Engineer: The target is the sulfurtransferase TusE from unclassified Bacteroidota: MATIELGGKVFEIDGDGFLTDPAVWNDEVATLFAKADGIEEMNDKHWAIVRIIRNNFEEKGNAPMIRMICQETGLKLREIYELFPLGPARGACRVAGLPKPDGCV

The starting design is an 89-residue minibinder: NNNGGSGGYSIEELIEKLRAQSENIPESLLDKAIFFVFDRIYSAEKRGLKKSEKEGLKEILRILYDAAKKQGDEDYVEYAEEAKEKLNQ

Predicted structure:
Amino acid sequence: MATIELGGKVFEIDGDGFLTDPAVWNDEVATLFAKADGIEEMNDKHWAIVRIIRNNFEEKGNAPMIRMICQETGLKLREIYELFPLGPARGACRVAGLPKPDGCV
Amino acid sequence: NNNGGSGGYSIEELIEKLRAQSENIPESLLDKAIFFVFDRIYSAEKRGLKKSEKEGLKEILRILYDAAKKQGDEDYVEYAEEAKEKLNQ
Repeated sequence: MATIELGGKVFEIDGDGFLTDPAVWNDEVATLFAKADGIEEMNDKHWAIVRIIRNNFEEKGNAPMIRMICQETGLKLREIYELFPLGPARGACRVAGLPKPDGCV
Repeated sequence: NNNGGSGGYSIEELIEKLRAQSENIPESLLDKAIFFVFDRIYSAEKRGLKKSEKEGLKEILRILYDAAKKQGDEDYVEYAEEAKEKLNQ
């Protein structure tokens, strides 16, 4: 059981930094995790990506495929990496409060 | 110290998995393999990729590009091209 302190709050995380309880997630938590990754302020594109990931998780219980994110946002894959330096899984999914995605390659 | 770990693929293991399915690579594997390549490129941005890592990632991209093109998966053709451009920088 690991923890991290962000913005004066303590969160339980797994060994890769993903929230262990997705129910504690909200927009404020997302901004705190984003800041830990060097994203000082989330813009509209950051939020669009996070919303797609979160909605898919709440509806289907998993992270969406990268293609779904690109198609729904109109962003190229490299633009997602420019927005989230740690990428869609270790970056955007973690900011979206998901548990570690299955089948990390 | 990582010994005999089964957490995730090495570059060589992914090449083998992709070659085994090269006639028809499922979309989920295309997606995961593209993610694998981009993640390795960006996570190594400061330290730089070793020559062997770079060569292995190029081979993965060649397999993905060929399969995506054959299968008509145009998004994955484009993703493979993007990754190749970044890798050559």

Where do they meet?

Analyst: The binder's helices 2 and 4 face a target site that includes hydrophobic I66, L77, Y81 and P88, charged R67 and R78, and a tail ending in V105. Every structure here is a modeled complex, and every binding outcome is a prediction drawn from it.

Engineer: Taking the start as the incumbent, what does Y79W in helix 4 do?

Analyst: It is predicted to be neutral. Tyrosine rests against target R67, C70 and L77, and tryptophan keeps R67 and C70. Binder E82 also loses its hydrogen bond to the target's L77 backbone. The larger ring brings no net gain, so tyrosine stays.

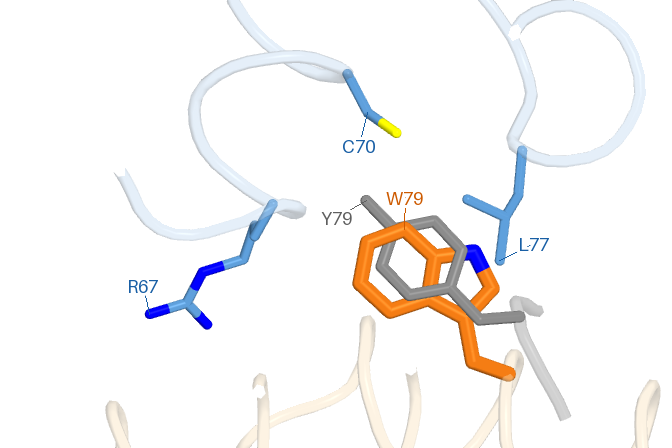
Y79W beside target R67, C70 and L77, with the old side chain gray, the new one orange and target residues blue. The close-ups each come from a single predicted structure, whose polar contacts are dashed; only those that persist from model to model count as bonds in the text.

Engineer: And E82R, further along that helix?

Analyst: The predicted effect is negative. Glutamate hydrogen-bonds to the backbone of target L77 and R78. Arginine gives up those bonds and brings a positive charge close to R78, which probably repels it. The binder settles differently, and new bonds to target R90 do not compensate.

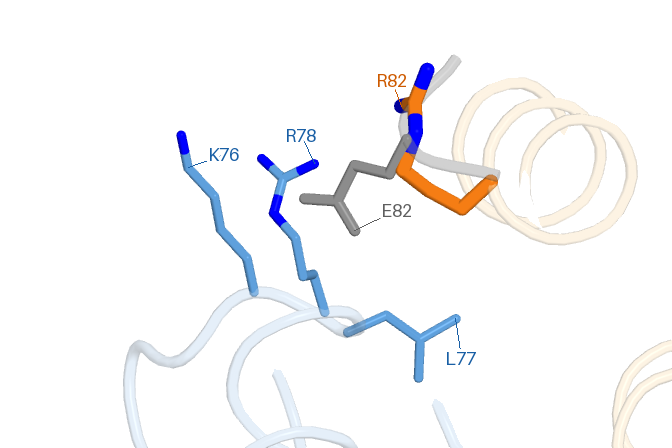
E82R with target K76, L77 and R78.

Engineer: What about G5L, in the N-terminal loop?

Analyst: It is expected to enhance affinity. Glycine makes no lasting contact, whereas leucine lies against target C104 and V105, plausibly burying some of the tail's nonpolar surface. This design becomes the incumbent.

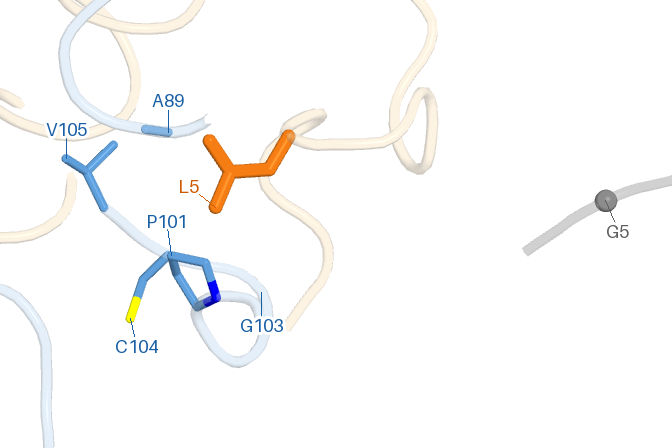
G5L near target G103, C104 and V105, with the old binder overlaid on the new pose.

Engineer: Suppose that position then takes L5D.

Analyst: That design scores below the incumbent. Aspartate loses the contacts with target C104 and V105. Like glycine, it offers little hydrophobic surface, which suggests why leucine is preferred.

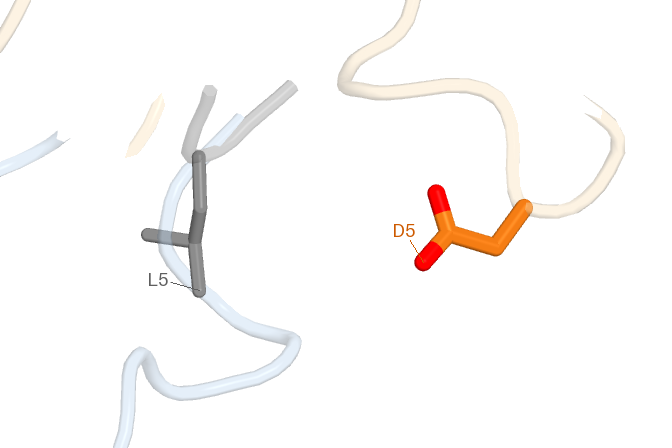
L5D, with the old binder overlaid on the new pose and no target residue close enough to draw.

Engineer: How does K32M fare in helix 2?

Analyst: It scores level with the incumbent. Lysine only grazes target G103, C104 and V105, and methionine just brushes G103. Neither engages the tail firmly, and lysine remains.

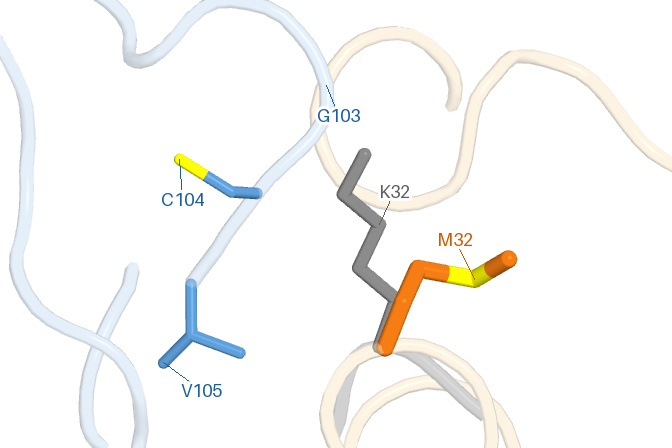
K32M with target G103, C104 and V105.

Engineer: What happens with N3R, near the N-terminus?

Analyst: Predicted affinity is essentially unchanged. Asparagine touches target G103 and hydrogen-bonds to its backbone, while arginine finds no regular partner. That bond seems to be worth little, and the edit is not kept.

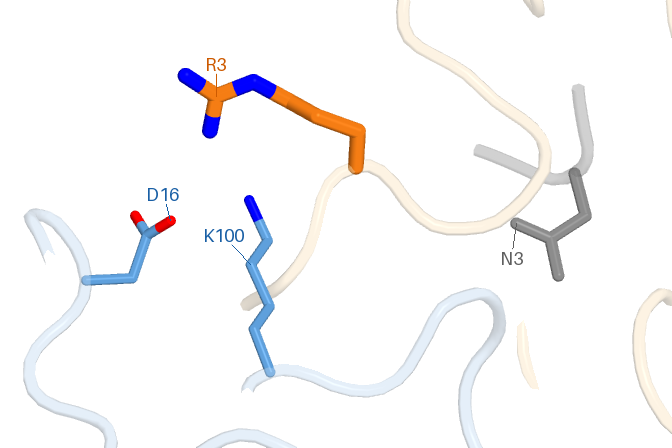
N3R with target D16 and K100, the old binder overlaid on the new pose.

Engineer: And Y76E in helix 4?

Analyst: It is predicted to destabilize the complex. Tyrosine lies against target R67, and glutamate forms a salt bridge with it instead. Binder D31 and D73 also pair with R67, but D31 loses its hydrogen bonds to the backbone of target I66 and R67. The added charge pairs apparently cannot replace the ring and those bonds.

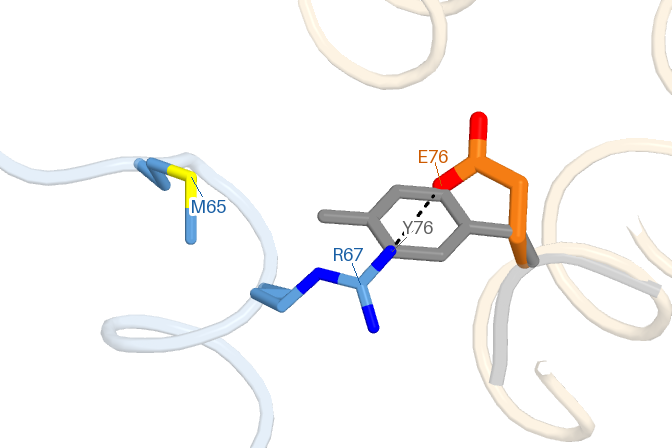
Y76E with target M65 and R67.

Engineer: What does Y79H give?

Analyst: It is predicted to be strongly deleterious. In the incumbent, tyrosine contacts target R67 and C70, but histidine reaches only C70. Since tryptophan keeps both and is tolerated, the position seems to need a large aromatic ring.

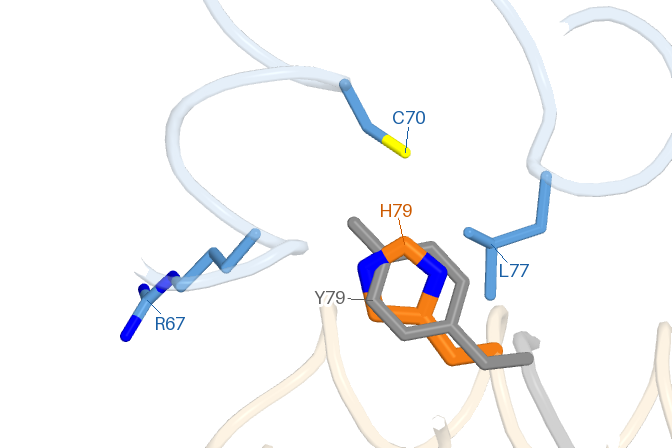
Y79H with target R67, C70 and L77.

Engineer: How about F35L, in the middle of helix 2?

Analyst: The predicted effect is positive. Phenylalanine contacts target I66, P88 and A89, while leucine keeps I66 and P88 and trades A89 for L77. Binder D39 gains a hydrogen bond to target Y81, Y79 reaches target L77, and E85 pairs with target R78, although two polar links to R67 go. The smaller hydrophobe may let both helices seat better. This is the new incumbent.

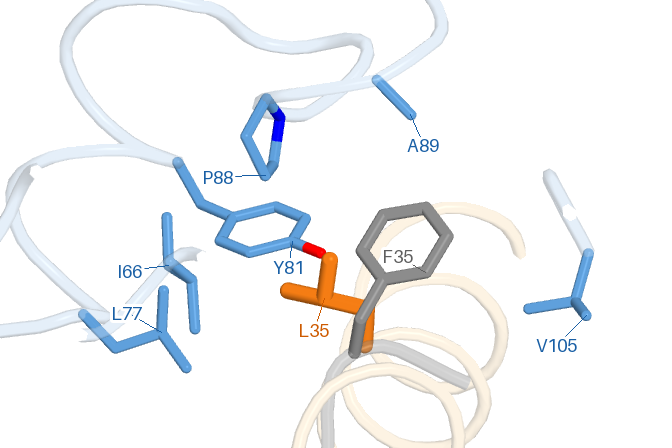
F35L among target I66, L77, Y81, P88, A89 and V105.

Engineer: And L30M, earlier in that helix?

Analyst: No real change is predicted. Neither side chain holds a contact with the target. Elsewhere, binder D73 and D75 gain salt bridges to target R67 and E85 loses its bridge to R78, with no net benefit. Leucine stays.

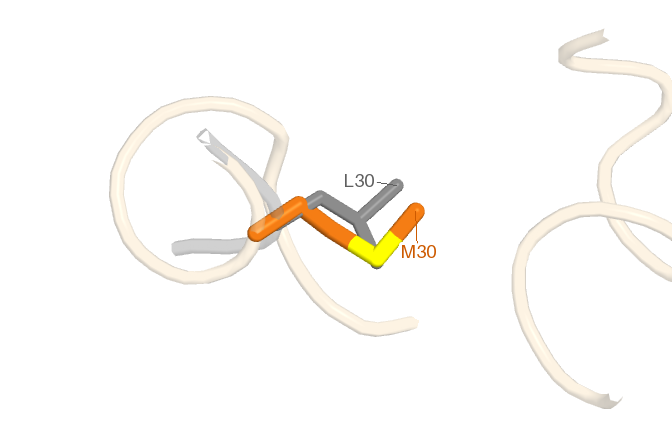
L30M, with no target residue near enough to draw.

Engineer: What of E85D, toward the end of helix 4?

Analyst: It is predicted to be neutral and is not adopted. Glutamate forms a salt bridge with target R78 that the shorter aspartate does not maintain, so this pair probably contributes little.

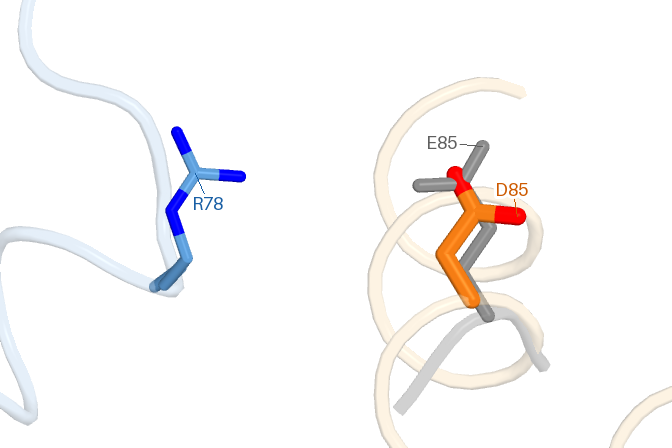
E85D with target R78.

Engineer: What comes of Y76L?

Analyst: It is expected to reduce affinity. Leucine only skims target R67, where tyrosine makes solid contact, and binder D31 loses its hydrogen bond to the target's I66 backbone. Glutamate here costs that same bond, so the ring may help hold R67 and its neighbors in a favorable arrangement.

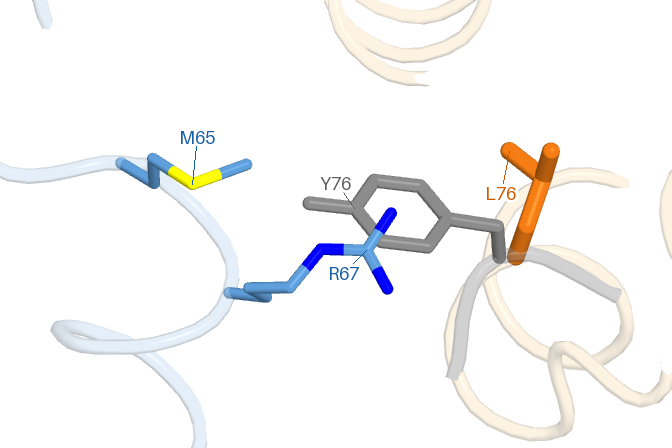
Y76L with target M65 and R67.

Engineer: And D31E in helix 2?

Analyst: It is predicted to stabilize the complex, and it becomes the incumbent. Both acids touch target M65 and I66 and hydrogen-bond to the I66 backbone, so the residue's own contacts do not explain the gain. Binder I34 now reaches target L77, L35 exchanges target I66 for Y81, and D73 pairs with target R67 as Y79 leaves it. The longer side chain may keep its bond while letting the helix adjust.

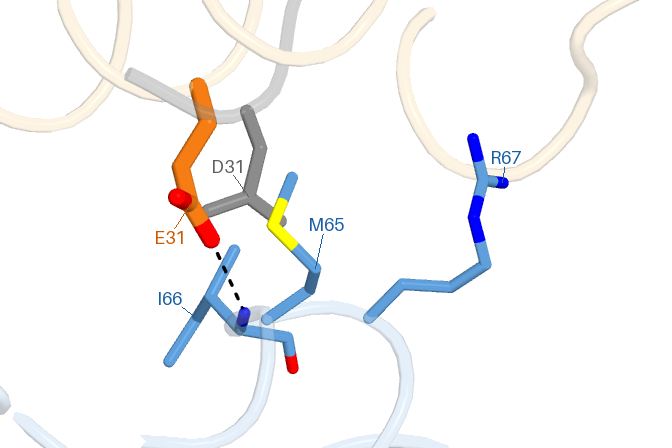
D31E with target M65, I66 and R67.

Engineer: What does S6E do in the N-terminal loop?

Analyst: That design scores about the same. Serine touches target V105 and glutamate has no persistent contact, so the touch appears dispensable. The incumbent stands.

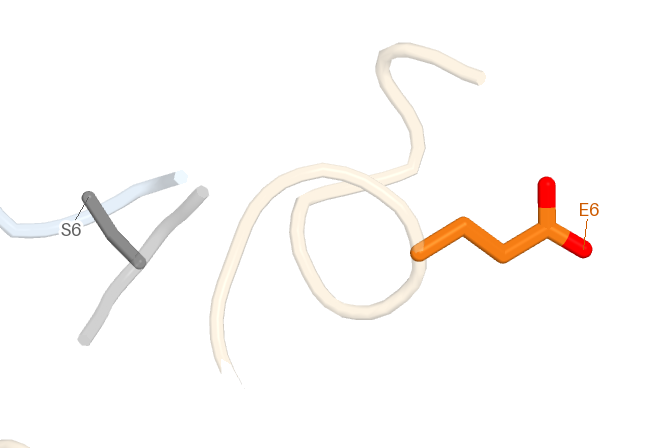
S6E, with the old binder overlaid on the new pose and no target residue within drawing range.

Engineer: How does E82W turn out?

Analyst: It scores far below the incumbent. Tryptophan lies against target L77, R78 and Y81 but lacks glutamate's backbone hydrogen bonds. The binder moves, taking I34 and L35 off target L77. Arginine also loses those bonds and displaces the binder, so they likely anchor helix 4.

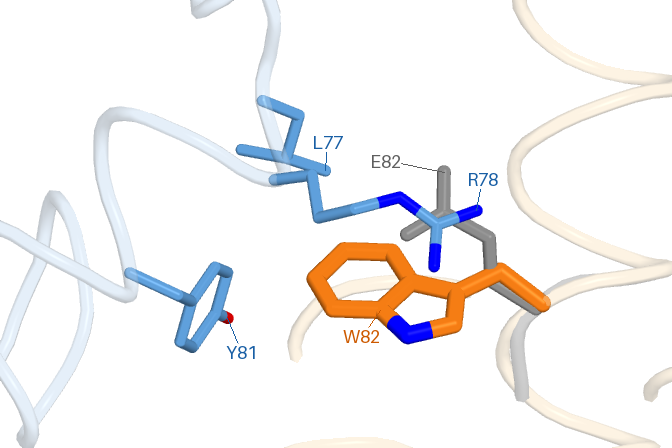
E82W with target L77, R78 and Y81, the old binder overlaid on the new pose.

Engineer: And S6D?

Analyst: The predicted effect is negligible. Aspartate exchanges serine's contact with target V105 for a salt bridge to target K100. A charge pair on a presumably flexible loop may be worth little, and serine is retained.

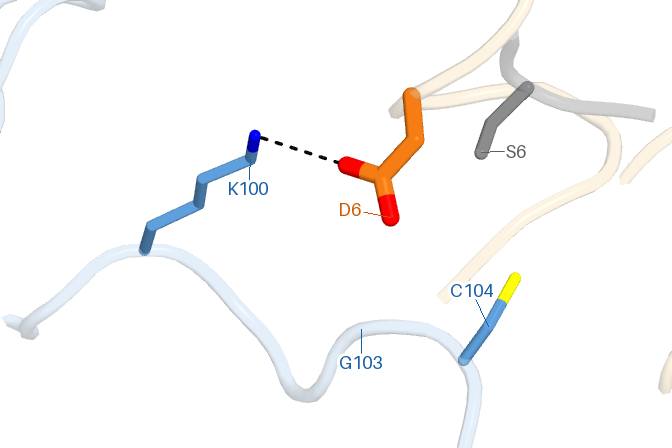
S6D with target K100, G103 and C104, the old binder overlaid on the new pose.

Engineer: What follows from L35D?

Analyst: It is expected to reduce affinity sharply. Leucine nestles among target L77, Y81 and P88, whereas aspartate offers just a hydrogen bond to Y81. Binder I34 also loses target L77, and D39 loses target Y81. Placing a charge in this hydrophobic patch is probably costly.

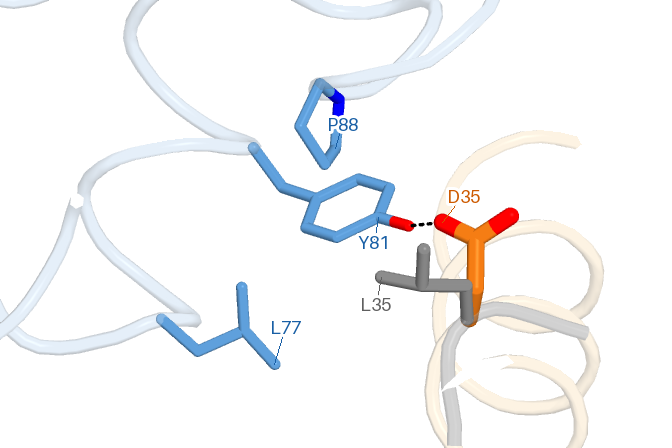
L35D with target L77, Y81 and P88.

Engineer: And D39P, one turn along?

Analyst: It is predicted to be deleterious. Proline still touches target Y81 but cannot form aspartate's hydrogen bond to it, and binder L35 slips from target L77 and Y81 toward I66. Proline may also distort the helix, since it lacks a backbone NH.

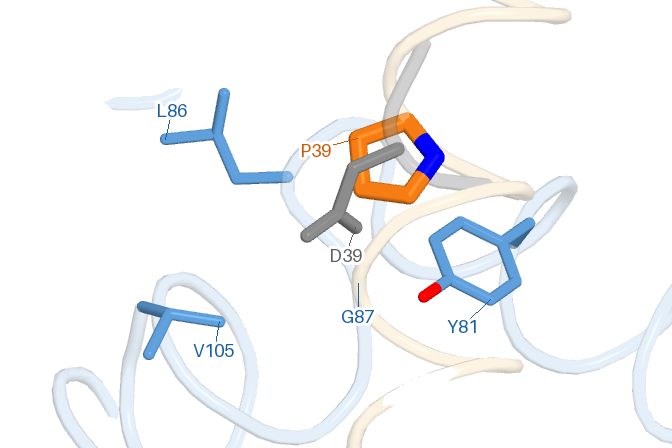
D39P with target Y81, L86, G87 and V105.

Engineer: What about its neighbor, with F38L?

Analyst: The predicted effect is negative. Phenylalanine spans target L77, R78 and Y81. Leucine misses R78, and binder I34 loses target L77. Although the same substitution helps at position 35, this spot seems to need the ring's breadth.

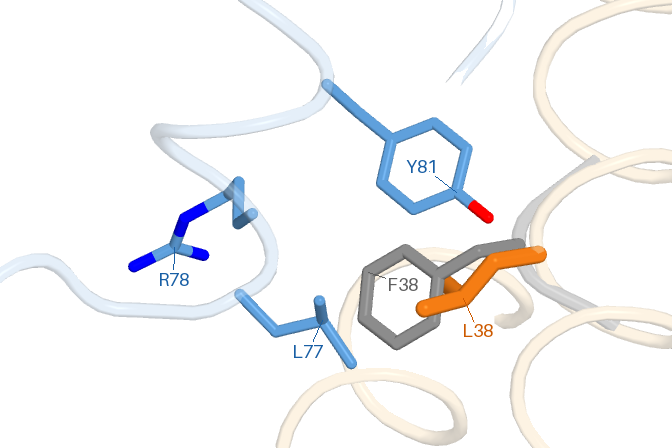
F38L with target L77, R78 and Y81.

Engineer: Which design is best overall?

Analyst: The one carrying G5L/D31E/F35L, which scores far above the start and has a confidently predicted interface. Its sequence is: NNNGLSGGYSIEELIEKLRAQSENIPESLLEKAILFVFDRIYSAEKRGLKKSEKEGLKEILRILYDAAKKQGDEDYVEYAEEAKEKLNQ

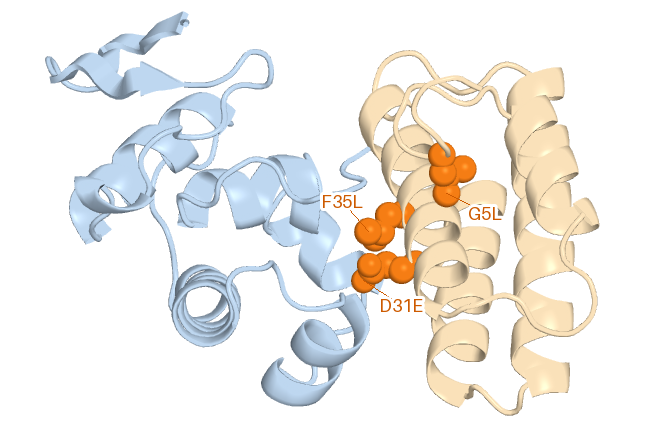
The final complex, with the target pale blue, the binder pale orange and side chains that differ from the start as orange spheres.

Engineer: So what does this target want from a binder?

Analyst: The predictions favor a hydrophobic center against target L77, Y81 and P88, with leucine at binder position 35, phenylalanine at 38 and I34 alongside. They favor tyrosine at 76 against target R67, and tyrosine or tryptophan at 79 by target C70. Around these sit hydrogen-bonding acids: binder E31 to the target's I66 backbone, E82 to its L77 and R78 backbone, and D39 to its Y81. Leucine is also preferred at position 5, though its contact with the target's tail is not among those the final model shows.

The predictions disfavor aspartate at 5 or 35, smaller replacements for the rings at 38, 76 and 79, proline at 39, and a bulky or positive residue at 82. The edits at 3, 6, 30, 32 and 85 matter little, and an added salt bridge alone is no sign of better predicted binding.